The target is Mini-ribonuclease 3 from Proteinivoraceae.

Target sequence: MEKNKLEQEVPVLALAFVGDAVYDTFIRSMLIKQGKVKPNLLHKRATLYNKAKAQSLAFLKILPFLNDKEKQIAMRGRNVKGNTIPKSATVKEYKNATGLEALIGYLHLARDINRLEEIMNTIVDIIEGEGVEMDYES

Starting minibinder sequence: MKTLKELKEEYLRKIEEEKDPELKDDLAEGYAFLVWVGLTSSFSDEEYEEFFRENFKNAMDNVEYYYANQ

All structures and effects here come from comparing computed predictions, not from measurements.

## Step 1

Q: With the binder mutations G to N at position 30 and F to M at position 43, is binding tightened or loosened?

A: Tightened, by the look of the prediction. In helix 2, G30 only grazes target M75 and R78, whereas N30 hydrogen-bonds to target N79. In the loop, M43 keeps the phenylalanine's contact with target Q72 but not D68. The added hydrogen bond may explain the gain, though neither mutation is tested alone. Both carry forward into the incumbent, the best design so far.

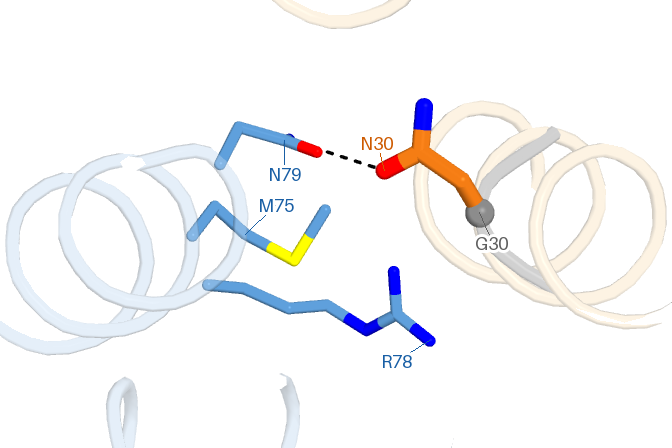
G to N at position 30 near target M75, R78 and N79, with the old residue gray, the new one orange and the target blue. Only one of the repeated predictions is pictured each time, with dashes for its possible hydrogen bonds; only those that persist from model to model count as bonds in the text.

## Step 2

Q: How does the variant with E to Y at position 29 and N to F at position 30 bind compared with the incumbent?

A: Far more weakly, as predicted, with no reliable placement on the target. In helix 2, E29 forms salt bridges with target R78 and K92 and a hydrogen bond with N96, while binder N30 bonds to target N79. Two bulky aromatic rings probably suit this polar patch poorly.

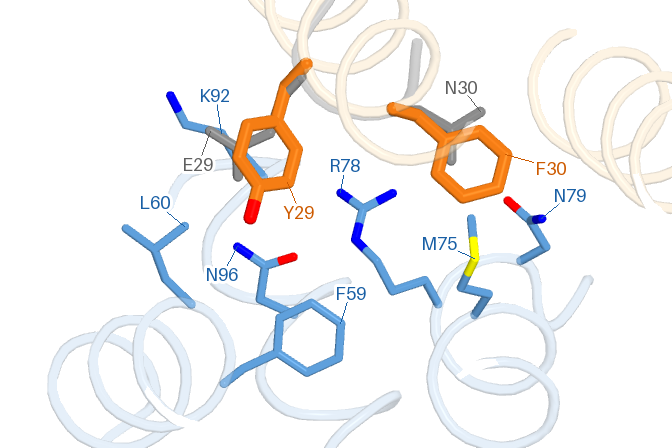
E to Y at position 29 and N to F at position 30, near target R78, N79, K92 and N96.

## Step 3

Q: Is binding diminished by D to Q at position 25 and N to S at position 55?

A: Yes, predicted binding is greatly diminished, and the bound arrangement is uncertain. D25 in helix 2 forms a salt bridge with target K92 that neutral glutamine cannot reproduce. N55 in helix 3 only brushes target M75 and N79. The lost charge is a plausible cause, but the serine may contribute.

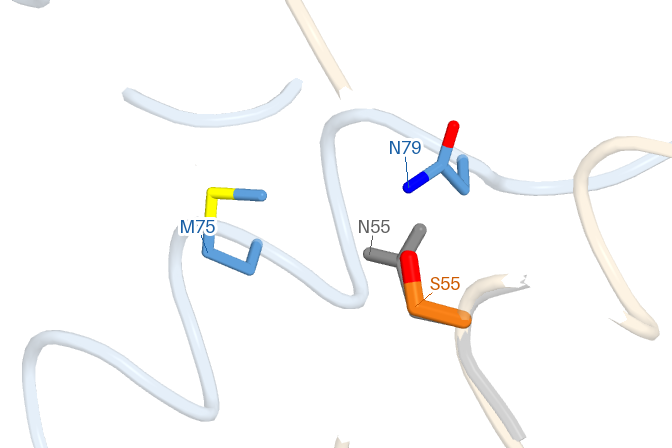
N to S at position 55, overlaid on the earlier pose beside target M75 and N79.

## Step 4

Q: Does D to A at position 26 help, hurt or make no difference?

A: It hurts badly in the prediction, which yields no trustworthy complex. D26 in helix 2 forms salt bridges with target R78 and K95 and rests against V91 and K92. Alanine removes the carboxylate, so this single mutation suggests that the acid anchors the binder between the two positive charges.

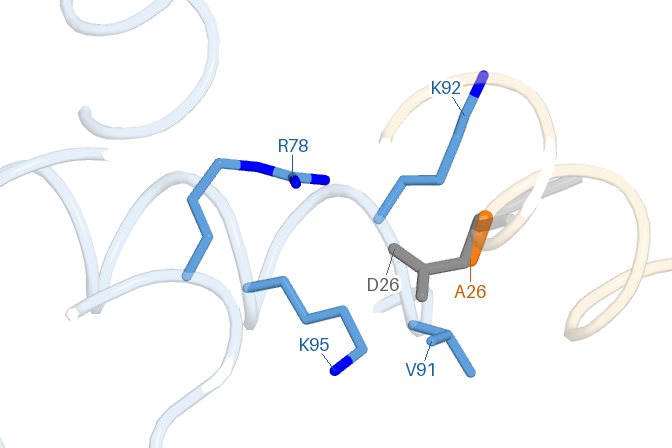
D to A at position 26, with target R78, V91, K92 and K95.

## Step 5

Q: Is binding better after V to I at position 37 and N to W at position 62, or not?

A: Not. It is predicted to be much worse, with no dependable pose. V37 in helix 2 lightly touches target M75, and N62 in helix 3 hydrogen-bonds to the backbone of target N79. Tryptophan may break that bond, and either larger side chain could crowd the interface.

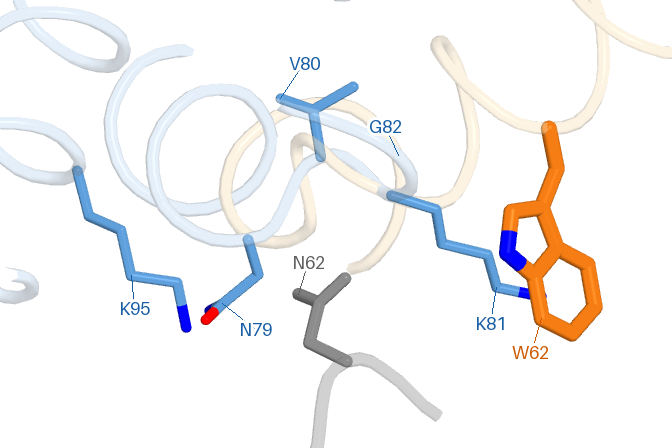
N to W at position 62, overlaid on the earlier pose near target N79, V80, K81, G82 and K95.

## Step 6

Q: Is binding enhanced by D to Y at position 26 and N to Q at position 62?

A: No, modelled binding falls sharply. Y26 still lies against target V91, K92 and K95, but both salt bridges are gone. Q62 trades the bond to the backbone of target N79 for one to K95. The retained packing and new bond apparently cannot replace the original polar contacts.

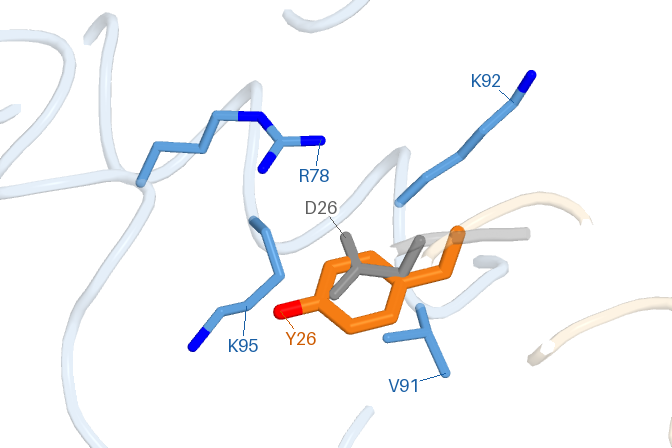
D to Y at position 26, with target R78, V91, K92 and K95.

## Step 7

Q: With W to Q at position 36, is binding tightened or loosened?

A: Tightened, according to the prediction. Q36 in helix 2 meets target L63 and P64, as the tryptophan does. Nearby, binder E29, F33 and V37 gain contacts with target L60, N96 and K71, respectively. The slimmer, more flexible side chain may let the helix settle more snugly. This variant becomes the incumbent.

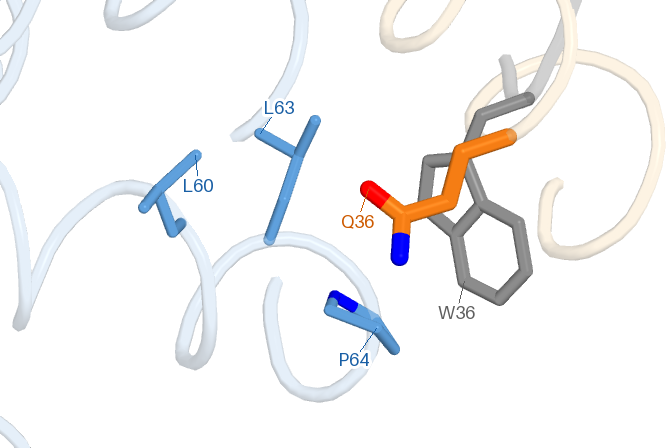
W to Q at position 36, with target L60, L63 and P64.

## Step 8

Q: How does the variant with N to L at position 55 bind compared with the incumbent?

A: It is expected to bind far more weakly. Leucine packs more fully than asparagine, against target M75, R76 and N79. However, binder D25 and D26 lose packing against target K92, and D26 also against V91. The local hydrophobic gain may come at the cost of shifting helix 2.

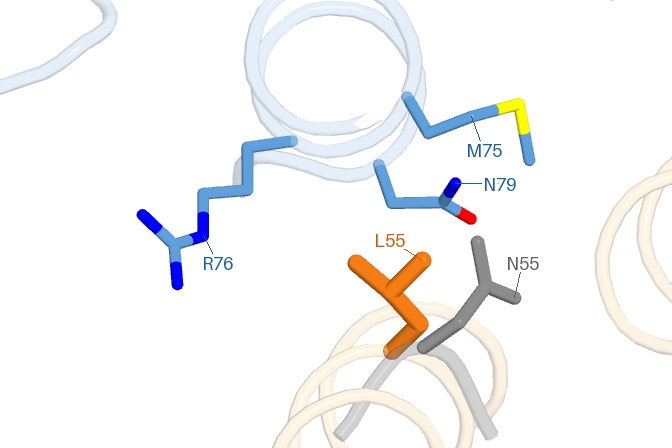
N to L at position 55, with target M75, R76 and N79.

## Step 9

Q: Is binding diminished by N to E at position 55 and F to Y at position 56?

A: No, predicted binding is about the same. E55 lies against target M75 and hydrogen-bonds to N79, while neither ring at position 56 in helix 3 makes a steady target contact. Binder E29 loses contact with target L60, perhaps offsetting the gains. The incumbent stays.

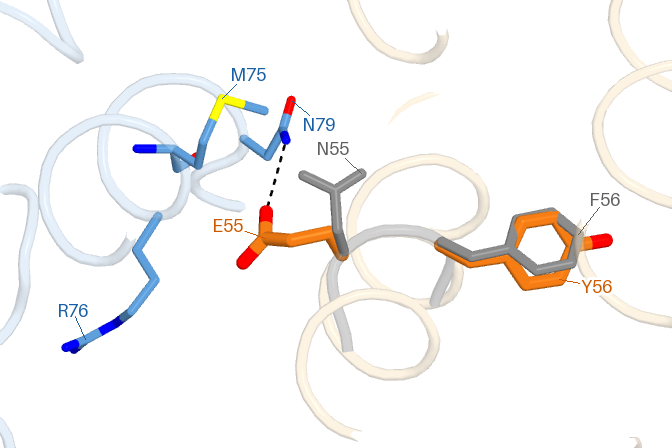
N to E at position 55 and F to Y at position 56, with target M75, R76 and N79.

## Step 10

Q: Is D to E at position 45 with Y to E at position 65 helpful, harmful or neutral?

A: Roughly neutral, as computed. Both sit in helix 3, where position 45 has no lasting target contact with either acid. Y65 leans on target G82, and E65 instead hydrogen-bonds to its backbone, possibly an even exchange. Neither mutation is kept.

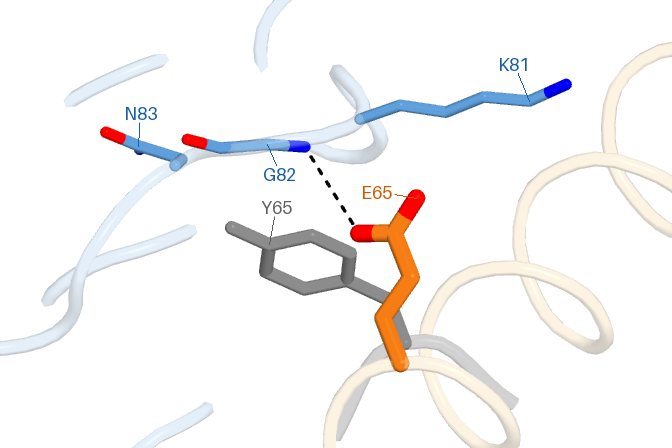
Y to E at position 65, with target K81, G82 and N83.

## Step 11

Q: Is binding better after E to S at position 22 and F to Q at position 51, or not?

A: Not. The prediction is worse. E22 in helix 2 contacts target T90 and hydrogen-bonds to the backbone of V91, which the short serine scarcely reaches. In helix 3, Q51 keeps the ring's contact with target M75 but loses Q72. Either loss could matter, despite a new bond from binder E47 to target Q72.

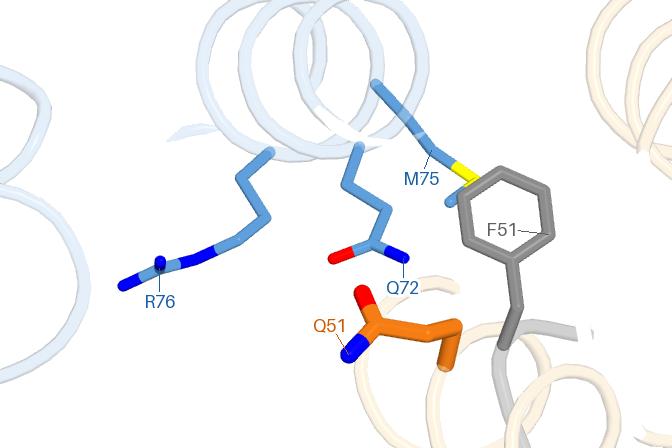
F to Q at position 51, with target Q72, M75 and R76.

## Step 12

Q: Is binding enhanced by V to D at position 37 and Y to H at position 65?

A: No, it is predicted to be greatly diminished. V37 rests on target K71 and Y65 on target G82, and neither replacement holds a steady contact. Aspartate forms no salt bridge with that lysine, suggesting that nonpolar packing suits position 37 better, though the two effects cannot be separated.

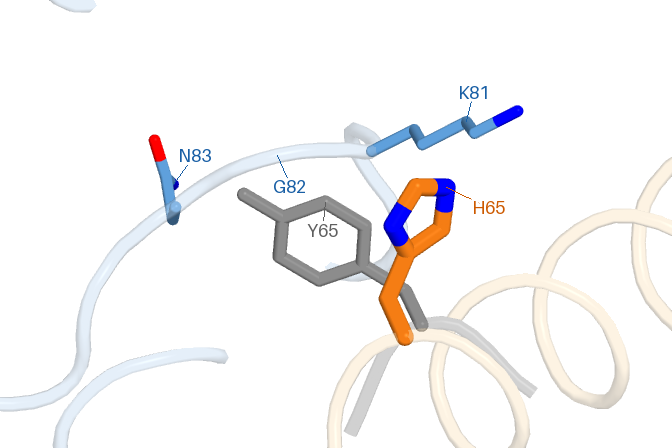
Y to H at position 65, with target K81, G82 and N83.

## Step 13

Q: With D to E at position 26 and N to Q at position 62, is binding tightened or loosened?

A: Greatly loosened in the prediction, which finds no convincing bound arrangement. Each mutation keeps the functional group but adds one carbon. The bridges from D26 to target R78 and K95, or the bond from N62 to target N79, may require the shorter reach. Q62 also appears in step 6, so position 26 cannot be singled out.

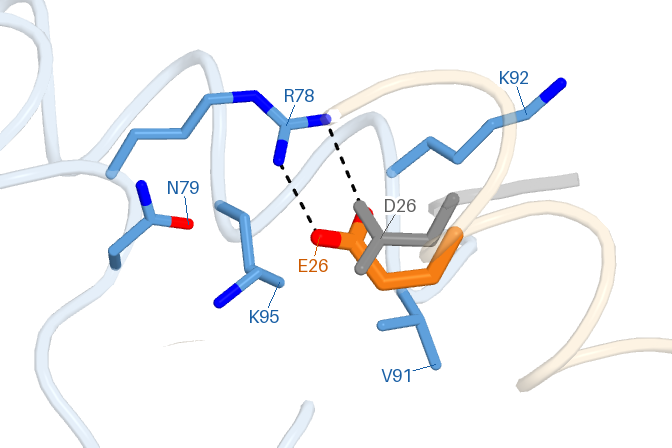
D to E at position 26, with target R78, N79, V91, K92 and K95.

## Step 14

Q: How does the variant with F to A at position 33 and N to E at position 55 bind compared with the incumbent?

A: More tightly, as modelled. F33 in helix 2 touches target F59, L60, L63, M75, R78 and N96, and alanine keeps only M75. Meanwhile, E55 contacts target M75 and bonds to N79, and binder V37 and S41 gain contacts with target M75 and K71, respectively. Removing the ring may let neighbors approach. E55 also appears in the neutral step 9, but neither mutation is isolated. Both join the incumbent.

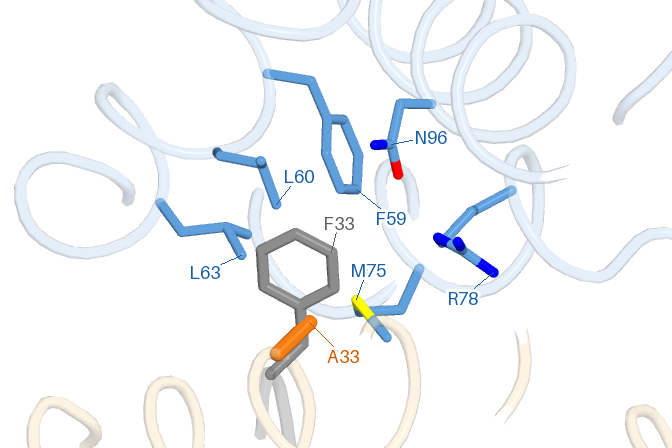
F to A at position 33, with target F59, L60, L63, M75, R78 and N96.

## Step 15

Q: Is binding diminished by L to A at position 34 and V to I at position 37?

A: Yes, the predicted loss is large. L34 in helix 2 presses against target M75, which alanine hardly reaches. I37 keeps valine's contacts with target K71 and M75, but binder E29 loses its salt bridge to target K92. Lost hydrophobic packing may be responsible, although isoleucine, also present in step 5, could contribute.

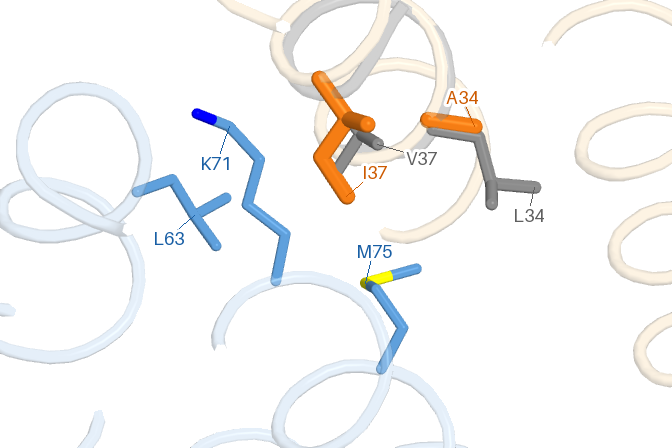
L to A at position 34 and V to I at position 37, with target L63, K71 and M75.

## Step 16

Q: Does N to E at position 30 help, hurt or make no difference?

A: It hurts predicted binding severely. E30 keeps the hydrogen bond to target N79 and adds a salt bridge to R78. Yet binder E22 loses its contact with target T90 and its bond to V91, and binder D25 loses packing against target K92. Another acid beside binder D26 and E29 may displace this stretch of helix.

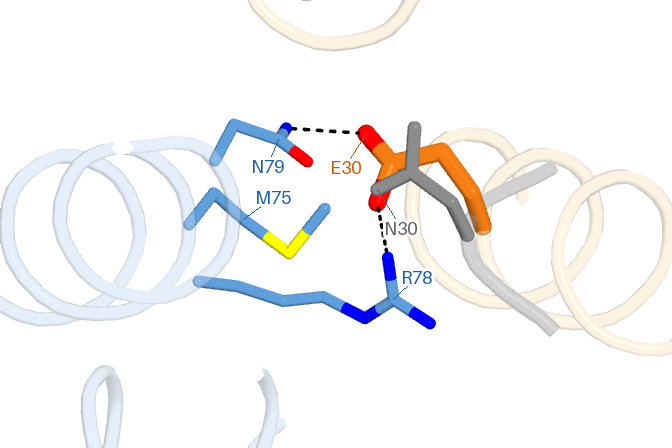
N to E at position 30, with target M75, R78 and N79.

## Step 17

Q: Is binding better after S to E at position 41, or not?

A: Not. It is computed to be far worse. S41 in the loop sits against target K71, whereas glutamate finds no steady partner. Binder T40 and E55 also lose contact with target P64 and M75, respectively. The loop may accommodate a long, charged side chain poorly, even with a lysine nearby.

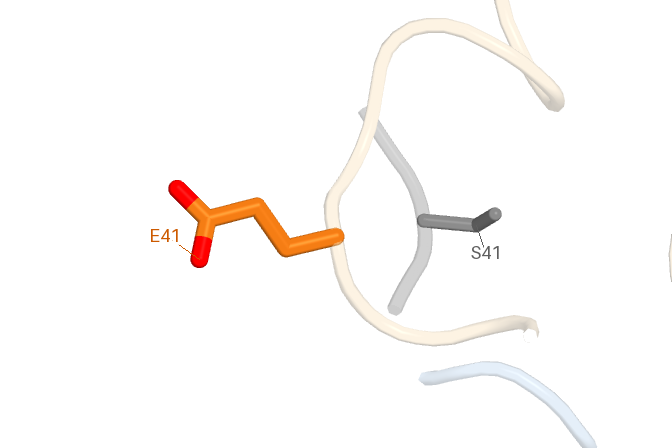
S to E at position 41, with the earlier binder overlaid on the new pose and no target residue close enough to draw.

## What the target favors

The best design comes from step 14 and is predicted to bind far better than the start, with a confidently modelled interface. It carries G to N at position 30, F to A at 33, W to Q at 36, F to M at 43 and N to E at 55.

Final sequence: MKTLKELKEEYLRKIEEEKDPELKDDLAENYAALVQVGLTSSMSDEEYEEFFREEFKNAMDNVEYYYANQ

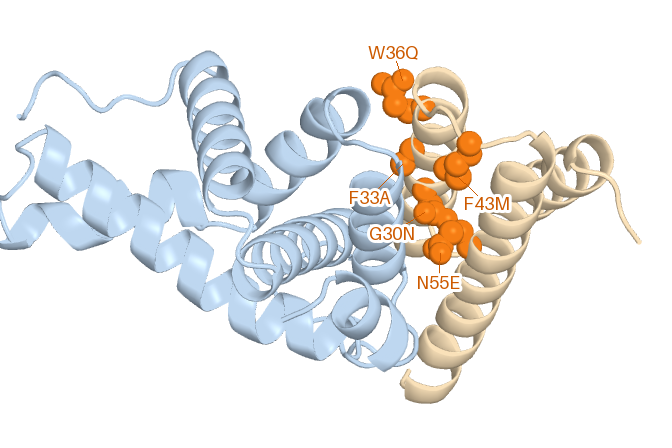
The final complex, with the target pale blue, the binder pale orange and the side chains that differ from the start as orange spheres.

The predictions favor acids on helix 2 facing the target's basic patch. The clearest case is D26, paired with target R78 and K95, while D25 and E29 pair with target K92. Around them, the preferred design uses polar groups of suitable reach: E22 bonds to target V91, and N30, E55 and N62 to target N79.

Target M75 is best served by nonpolar packing from binder A33, L34, V37 and F51, though the evidence comes from paired mutations. Large rings appear unnecessary at positions 33 and 36. Binder T40, S41, S42 and M43 hold target K71 and D68, and position 65 appears to accept tyrosine or glutamate beside target G82.

The predictions disfavor removing the charge at position 26, glutamate at 30 or 41, and leucine at 55. Every variant that enlarges N62 or replaces V37 also fares poorly, though always with a second mutation. A new local contact seems to be worth little if it unsettles the hold on target T90, V91 and K92.